# Mutating a nanobody against archaeal Alba

The starting design is a 122-residue nanobody that sits against a mostly helical face of Alba, an archaeal DNA/RNA-binding protein. Every structure and outcome here is computed, and none comes from measurement.

Target sequence: MSKTLPETEIDDGFEDEEPAPNIVRIGKKPTMNYVVACVTLFNTGVPDVMVRARGQSINKAVETVEMLRRAFFKNVQIHLVNIGTEEVQREDGSIASLSTIEITLGN

Starting design: QVQLVESGGGSAQPGGSLRLSCAVSGSIDNIQAAGWFRQAPGKQRELVARIFSVGDITNYADSVKGRFTISRDNGWNTVYLQSNSLKPEDSAVYYCNVIKYDPSTDDFSEYWGQGTQVTVSS

The predicted pose of the binder on its target:
Amino acid sequence: MSKTLPETEIDDGFEDEEPAPNIVRIGKKPTMNYVVACVTLFNTGVPDVMVRARGQSINKAVETVEMLRRAFFKNVQIHLVNIGTEEVQREDGSIASLSTIEITLGN
Amino acid sequence: QVQLVESGGGSAQPGGSLRLSCAVSGSIDNIQAAGWFRQAPGKQRELVARIFSVGDITNYADSVKGRFTISRDNGWNTVYLQSNSLKPEDSAVYYCNVIKYDPSTDDFSEYWGQGTQVTVSS
């Protein structure tokens, strides 16, 4: 599935993905913003939260999950780690392949 | 580097209220969250309430939702727990907790107070 990204600004790469109720998409904000997003979703009572990232945001996804587990939700379980590749379309029409990670957390 | 002192504990009747305070002193930069935990005899310490620096987002144990409110001053010098509609089951030692990011070690440090007793008559 290809998506177009701005050439001059690399953010989370998810601007054109549809919202999903239990997914936290990692972008440019500080890691704590994503930790709190996970907390907020768990506060709604969902059993699982998925942390999703592409490309250069993958490191921050791992940081978010481990920060959440280590400091805030020590009993949370990592149910699944899924890695893959997505094609995205740049503003100039060219195609980039981005590595992806999806980390599913259960409370 | 951070010292926490709880106050405001004591005895209450069922249905009563207590306001717990946690004085936070020392180096208060990079506080990520503050919270209240409690431990009753023979039970594990449990989270009661937490407030995050990001957005002042709060998190409560199910057993206290709607009855307890966590808050803080703008400077993180004091963290409060307003405890309303108290039940005998709320009797415990209440501990203040602060989680702080240390950029020199790129890790978190937890700080705990010595605790304050809350006793609700049966």

Numbering runs sequentially along each chain, without an antibody scheme. The binder's CDR2 lays F52, V54 and I57 over target V36 and its neighbours, while binder R50 hydrogen-bonds to the backbone of target F72. CDR1 touches target M32, and CDR3 reaches target M67, A71, F72 and K74. Each candidate is compared with the working design, the best one so far.

1. Binder N59 hydrogen-bonds to target N43. Does the N59M candidate bind more tightly than the starting design?

Prediction: No, modelled binding is weaker. M59 rests against target V39 and F73, but its bond to N43 is gone, as is the one from binder R50 to target F72. The added nonpolar contact apparently cannot repay those losses.

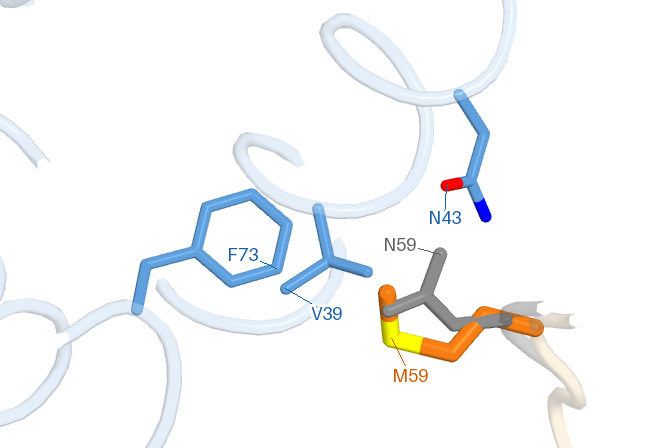
N59M beside target V39, N43 and F73, with the old side chain gray, the new one orange and target residues blue. The close-ups each come from a single predicted structure, whose polar contacts are dashed; some don't hold up in repeat predictions, and the text doesn't count them.

2. Binder I57 lies against target V36, and binder D107 only grazes target R70. Is a candidate with I57M and D107E at least as good as the working design?

Prediction: No, it falls far short. No reliable bound arrangement emerges, so contacts cannot explain the loss or assign it to either mutation.

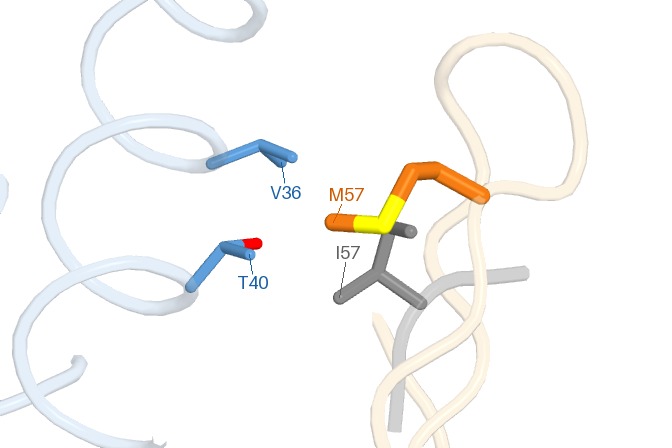
I57M with target V36 and T40.

3. Binder F52 nestles among target V36, V39 and F72. How does F52W stack up against the working design?

Prediction: Far behind it. The candidate finds no convincing position on Alba, perhaps because the larger indole cannot fit where a phenyl ring does.

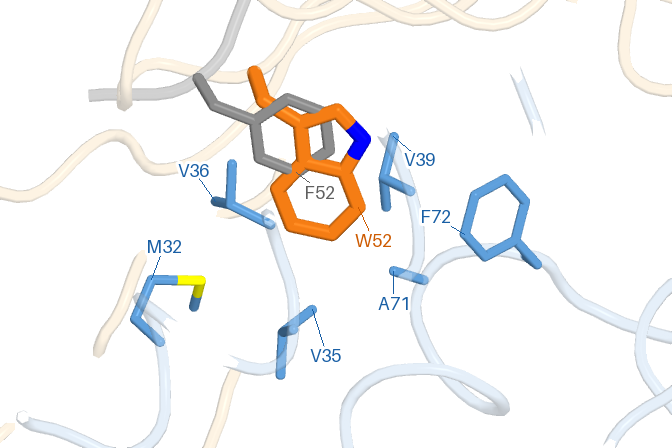
F52W among target M32, V36, V39 and F72.

4. Binder I57 touches target V36, and binder E110 forms a salt bridge with target K74. Are I57V and E110R together favourable or unfavourable?

Prediction: Favourable, and both enter the working design. V57 keeps the V36 contact. R110 hydrogen-bonds to the backbone of target R70 and leans on target A71, although its positive charge now lies near K74. Those new contacts may outweigh the lost salt bridge, but neither mutation can be credited alone.

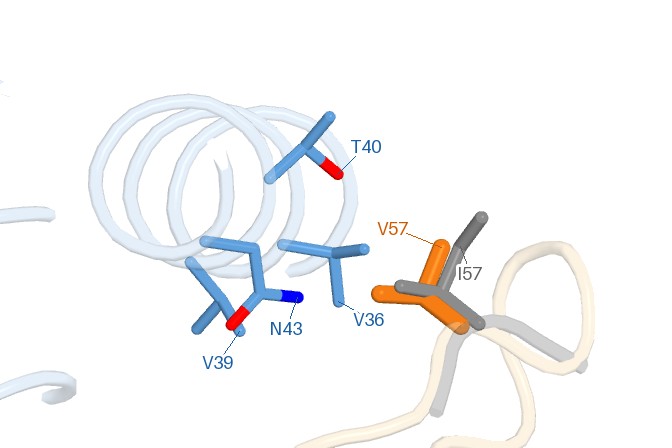
I57V with target V36, V39, T40 and N43.

5. Binder Q32, in CDR1, rests on target M32. Does Q32A give better affinity than the working design has?

Prediction: Yes, computed affinity improves, and Q32A is carried forward. A32 still touches M32. Binder A33 now meets target F72 and binder Y101 reaches target T31 and M32, while a salt bridge from binder D107 to target R70 disappears. The smaller side chain plausibly lets the neighbouring loops settle closer.

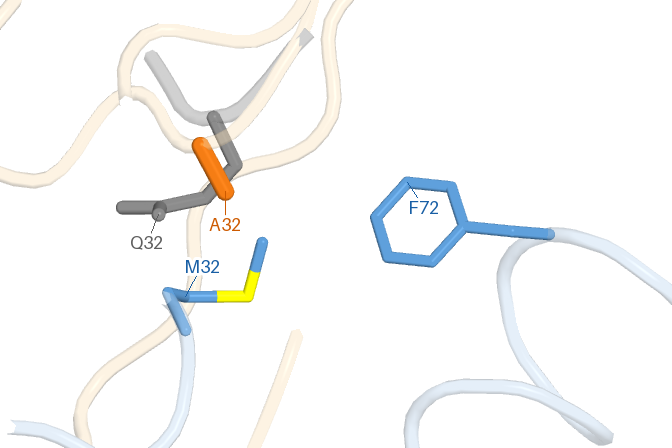
Q32A with target M32 and F72.

6. Binder N59 now lies against target F73. How does N59G affect the bound state?

Prediction: It is greatly destabilised in the model, with no dependable structure to inspect. Glycine removes the side chain and frees the backbone, either of which could unsettle CDR2.

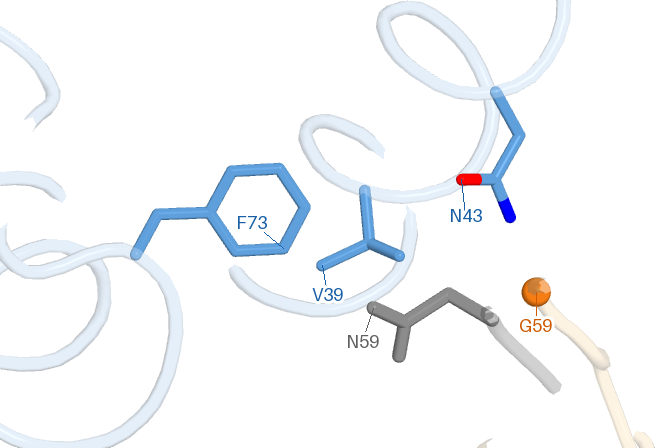
N59G with target V39, N43 and F73.

7. N59Q lengthens the same binder side chain beside target F73 while keeping its amide. Does this candidate bind more tightly than the working design?

Prediction: No, binding is expected to weaken. Q59 hydrogen-bonds to the backbone of target F72, but binder A33, Y101 and D106 lose their packing against target F72, T31 and E63, respectively. Taken with methionine and glycine, this suggests that asparagine's length suits the site.

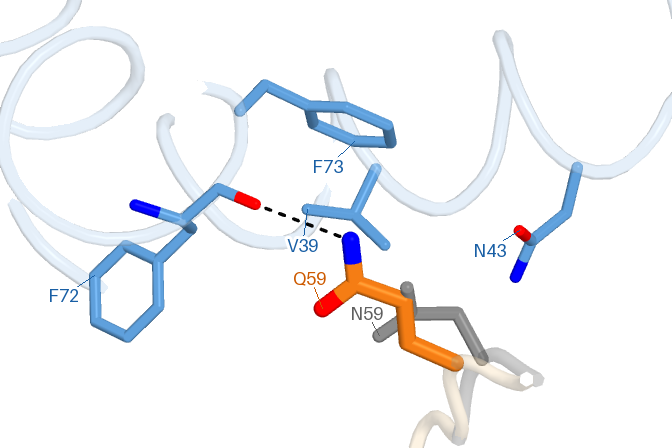
N59Q with target V39, N43, F72 and F73.

8. Binder V54 covers target M32, N33 and V36, and binder V57 also touches V36. Does a candidate with V54P and V57S at least match the working design?

Prediction: No, it misses by a wide margin and yields no trustworthy complex. Proline may distort CDR2 while serine removes nonpolar cover from V36, though this pair alone cannot separate the effects.

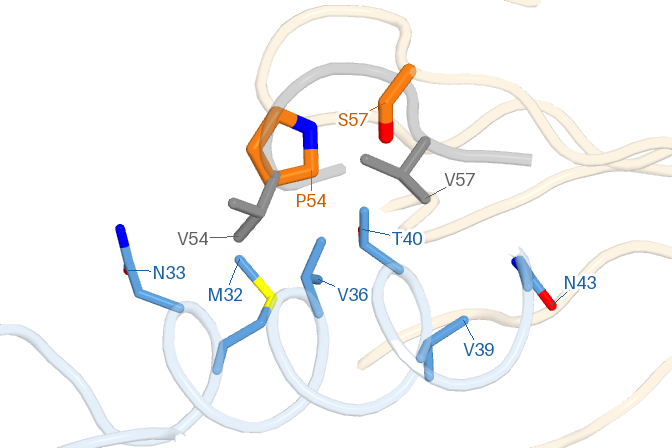
V54P and V57S with target M32, N33, V36 and T40.

9. In CDR3, binder I99 contacts target F72, and binder F108 lies across target M67, R70 and A71. How does I99E with F108M compare with the working design?

Prediction: It trails. E99 still meets F72, and M108 touches target M32, M67, A71 and F72. Binder N59 and D107 regain their bonds to target N43 and R70, but binder A33 and Y101 lose the contacts gained with Q32A. A charge against a phenyl ring could be costly, as could the loss of an aromatic side chain.

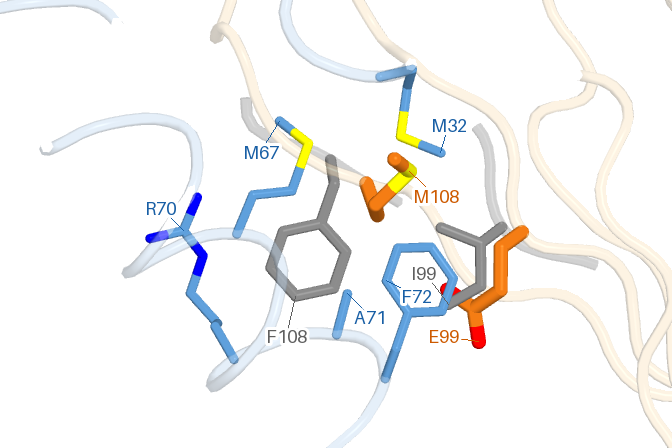
I99E and F108M with target M32, M67, R70, A71 and F72.

10. Binder T105, in CDR3, makes no lasting contact with Alba. Is T105I favourable or unfavourable for binding?

Prediction: Unfavourable in the model. I105 makes no lasting contact either. Binder F108 gains target M32 and F72, and binder D107 pairs with target R70, but the A33 and Y101 contacts gained with Q32A vanish. The effect seems indirect, perhaps through loop shape.

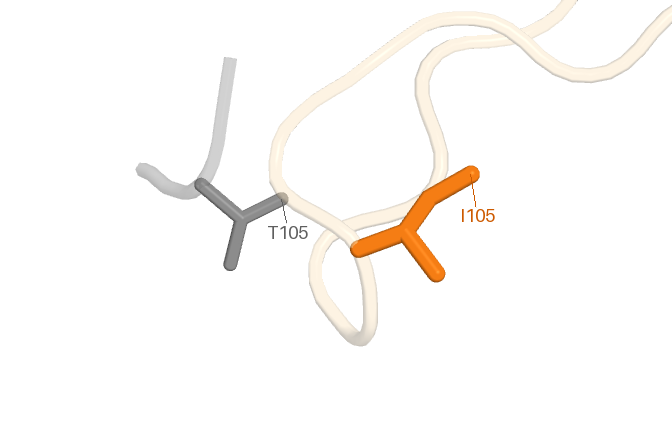
T105I, with the old binder laid onto the new pose and no target residue near enough to draw.

11. Binder Y101, in CDR3, touches target T31, M32 and M67. Does Y101E improve on the working design's affinity?

Prediction: No, computed affinity is about equal, and the working design keeps tyrosine. E101 touches only M32, and binder D106 stops packing against target E63. The ring's extra contacts apparently contribute little.

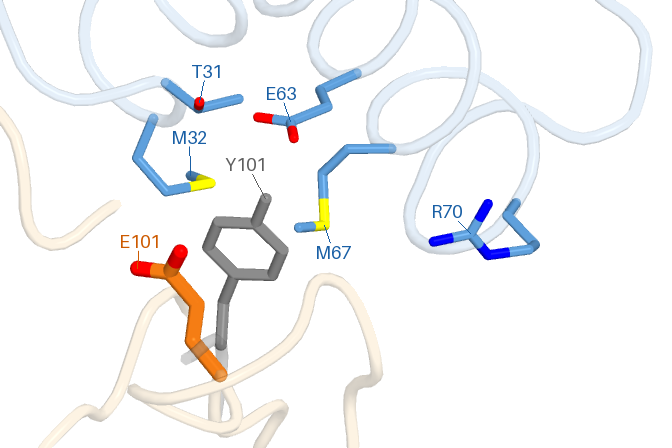
Y101E with target T31, M32, E63 and M67.

12. Binder V57 sits on target V36, and binder Y101 spans target T31, M32 and M67. What do V57W and Y101H together do to the bound state?

Prediction: They strongly destabilise the modelled complex. W57 reaches target V36 and T40, while H101 merely brushes M67. Binder N59 and Y60 gain contacts around target T40 and N43, but binder A32 leaves M32, and binder R50 and T58 lose their hydrogen bonds to target F72 and N43. Since position 101 tolerates glutamate, bulky tryptophan is the likelier cause, though it is not tested alone.

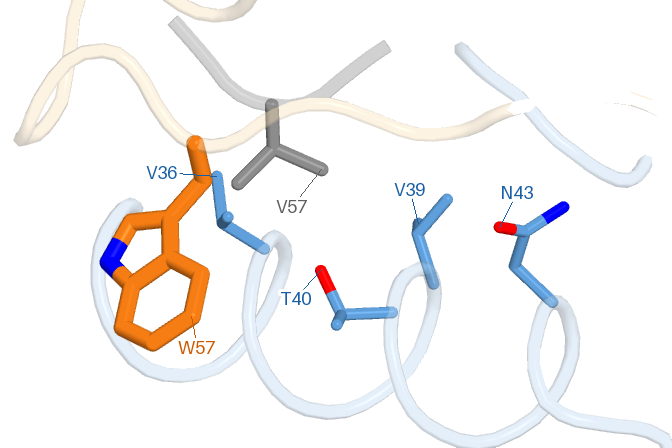
V57W with target V36, V39, T40 and N43.

13. Binder F52 now contacts target M32 as well as V36, V39 and F72. In this setting, does F52W bind more tightly than the working design?

Prediction: No, predicted binding is far weaker, again without a credible docked structure. The same result in two backgrounds suggests limited room at this site.

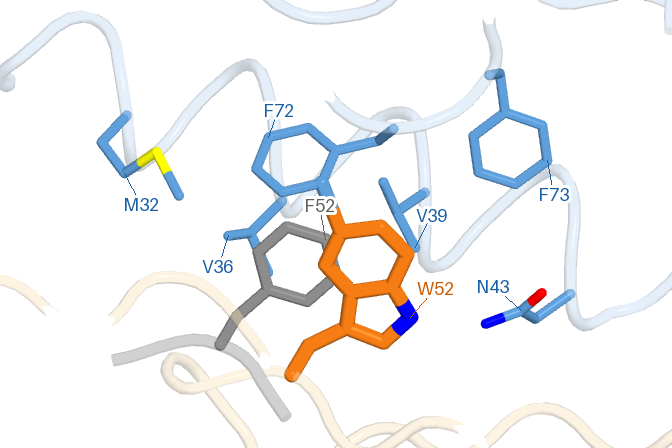
F52W with target M32, V36, V39, F72 and F73.

14. Binder V54 rests on target M32, N33 and V36. Is V54P alone at least as good as the working design?

Prediction: No, it falls short. P54 keeps M32 and V36 but loses N33, and the binder A33 and Y101 contacts gained with Q32A disappear. Proline's rigid backbone may shift the binder. The loss is milder than in candidate 8, which suggests that V57S adds harm there.

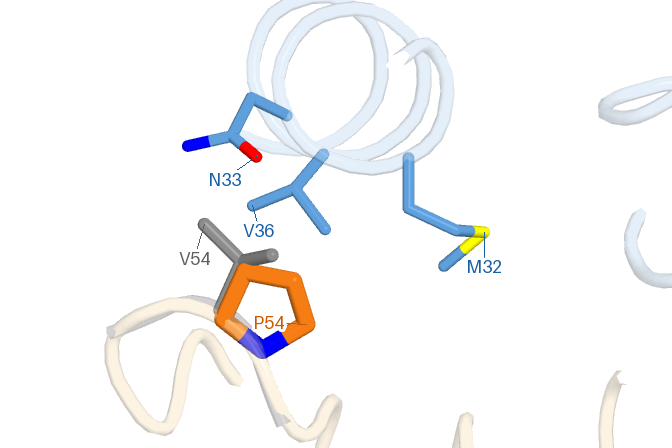
V54P with target M32, N33 and V36.

15. Binder A33 and I99 both touch target F72. Where does a candidate with A33Y and I99V stand against the working design?

Prediction: Far behind, with no well-defined placement on Alba. Tyrosine may crowd F72, or valine may cover it less well, and the two effects cannot be told apart.

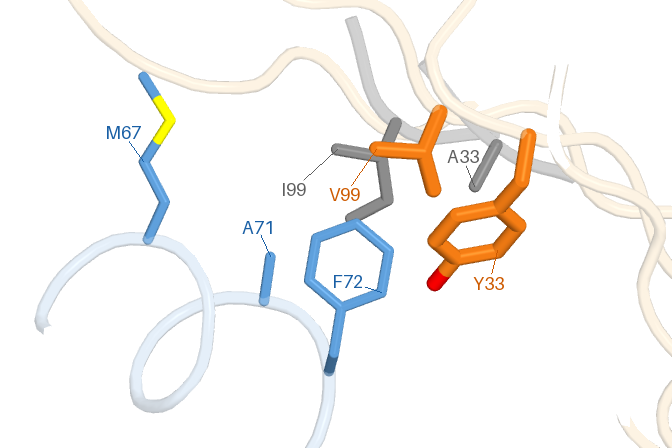
A33Y and I99V with target M67, A71 and F72.

16. Binder F52 bridges target M32, V36, V39 and F72. Is F52V favourable or unfavourable?

Prediction: Strongly unfavourable, leaving the bound geometry uncertain. Valine is probably too short to span this patch, just as tryptophan seems too large for it.

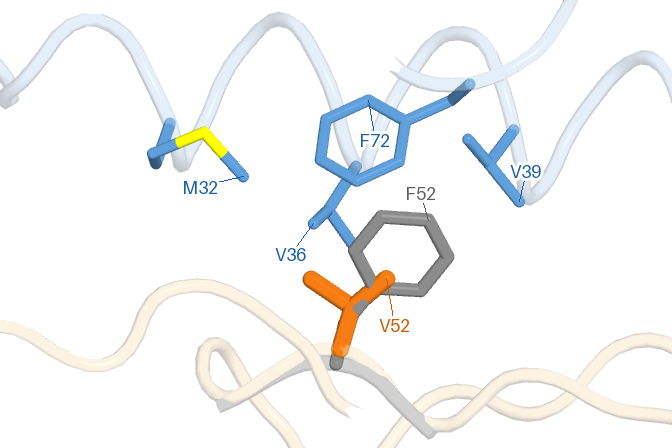
F52V laid onto the earlier design's pose, with target M32, V36, V39 and F72.

The best design overall is candidate 5, which carries Q32A, I57V and E110R. It is predicted to bind far better than the start, with moderate confidence in its modelled interface.

Final design: QVQLVESGGGSAQPGGSLRLSCAVSGSIDNIAAAGWFRQAPGKQRELVARIFSVGDVTNYADSVKGRFTISRDNGWNTVYLQSNSLKPEDSAVYYCNVIKYDPSTDDFSRYWGQGTQVTVSS

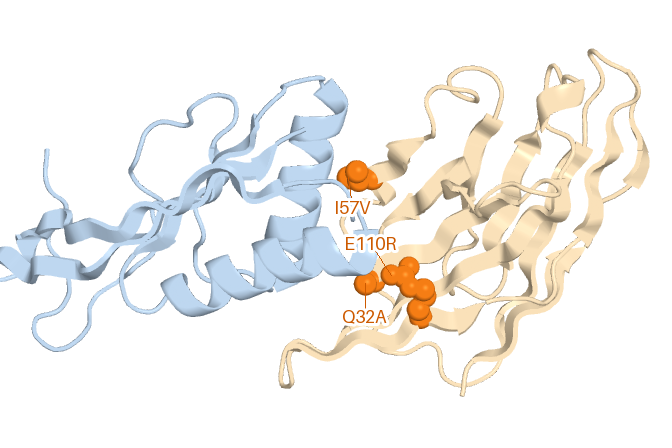
The final complex, with Alba pale blue, the binder pale orange and the side chains that differ from the start as orange spheres.

The predictions favour closely fitted nonpolar cover over target M32, V36, V39 and F72. On the binder, that means phenylalanine at 52, valine at 54, a compact aliphatic residue at 57 and alanine at 32. Around this core, binder R50 and the T58 backbone hydrogen-bond to target F72 and N43, and asparagine at 59 outperforms every replacement tried.

Binder A33, I99 and F108 cover the target from M67 to F72, and binder R110 bonds to the backbone there, although these positions are tested only in pairs of mutations. Binder D106 adds a salt bridge to target R70, and position 101 accepts either tyrosine or glutamate.

The predictions disfavour resizing binder 52, proline at 54, isoleucine at 105 and, less certainly, bulky or polar residues at 57. Added contacts tend not to help when they displace the existing packing and hydrogen bond at target F72.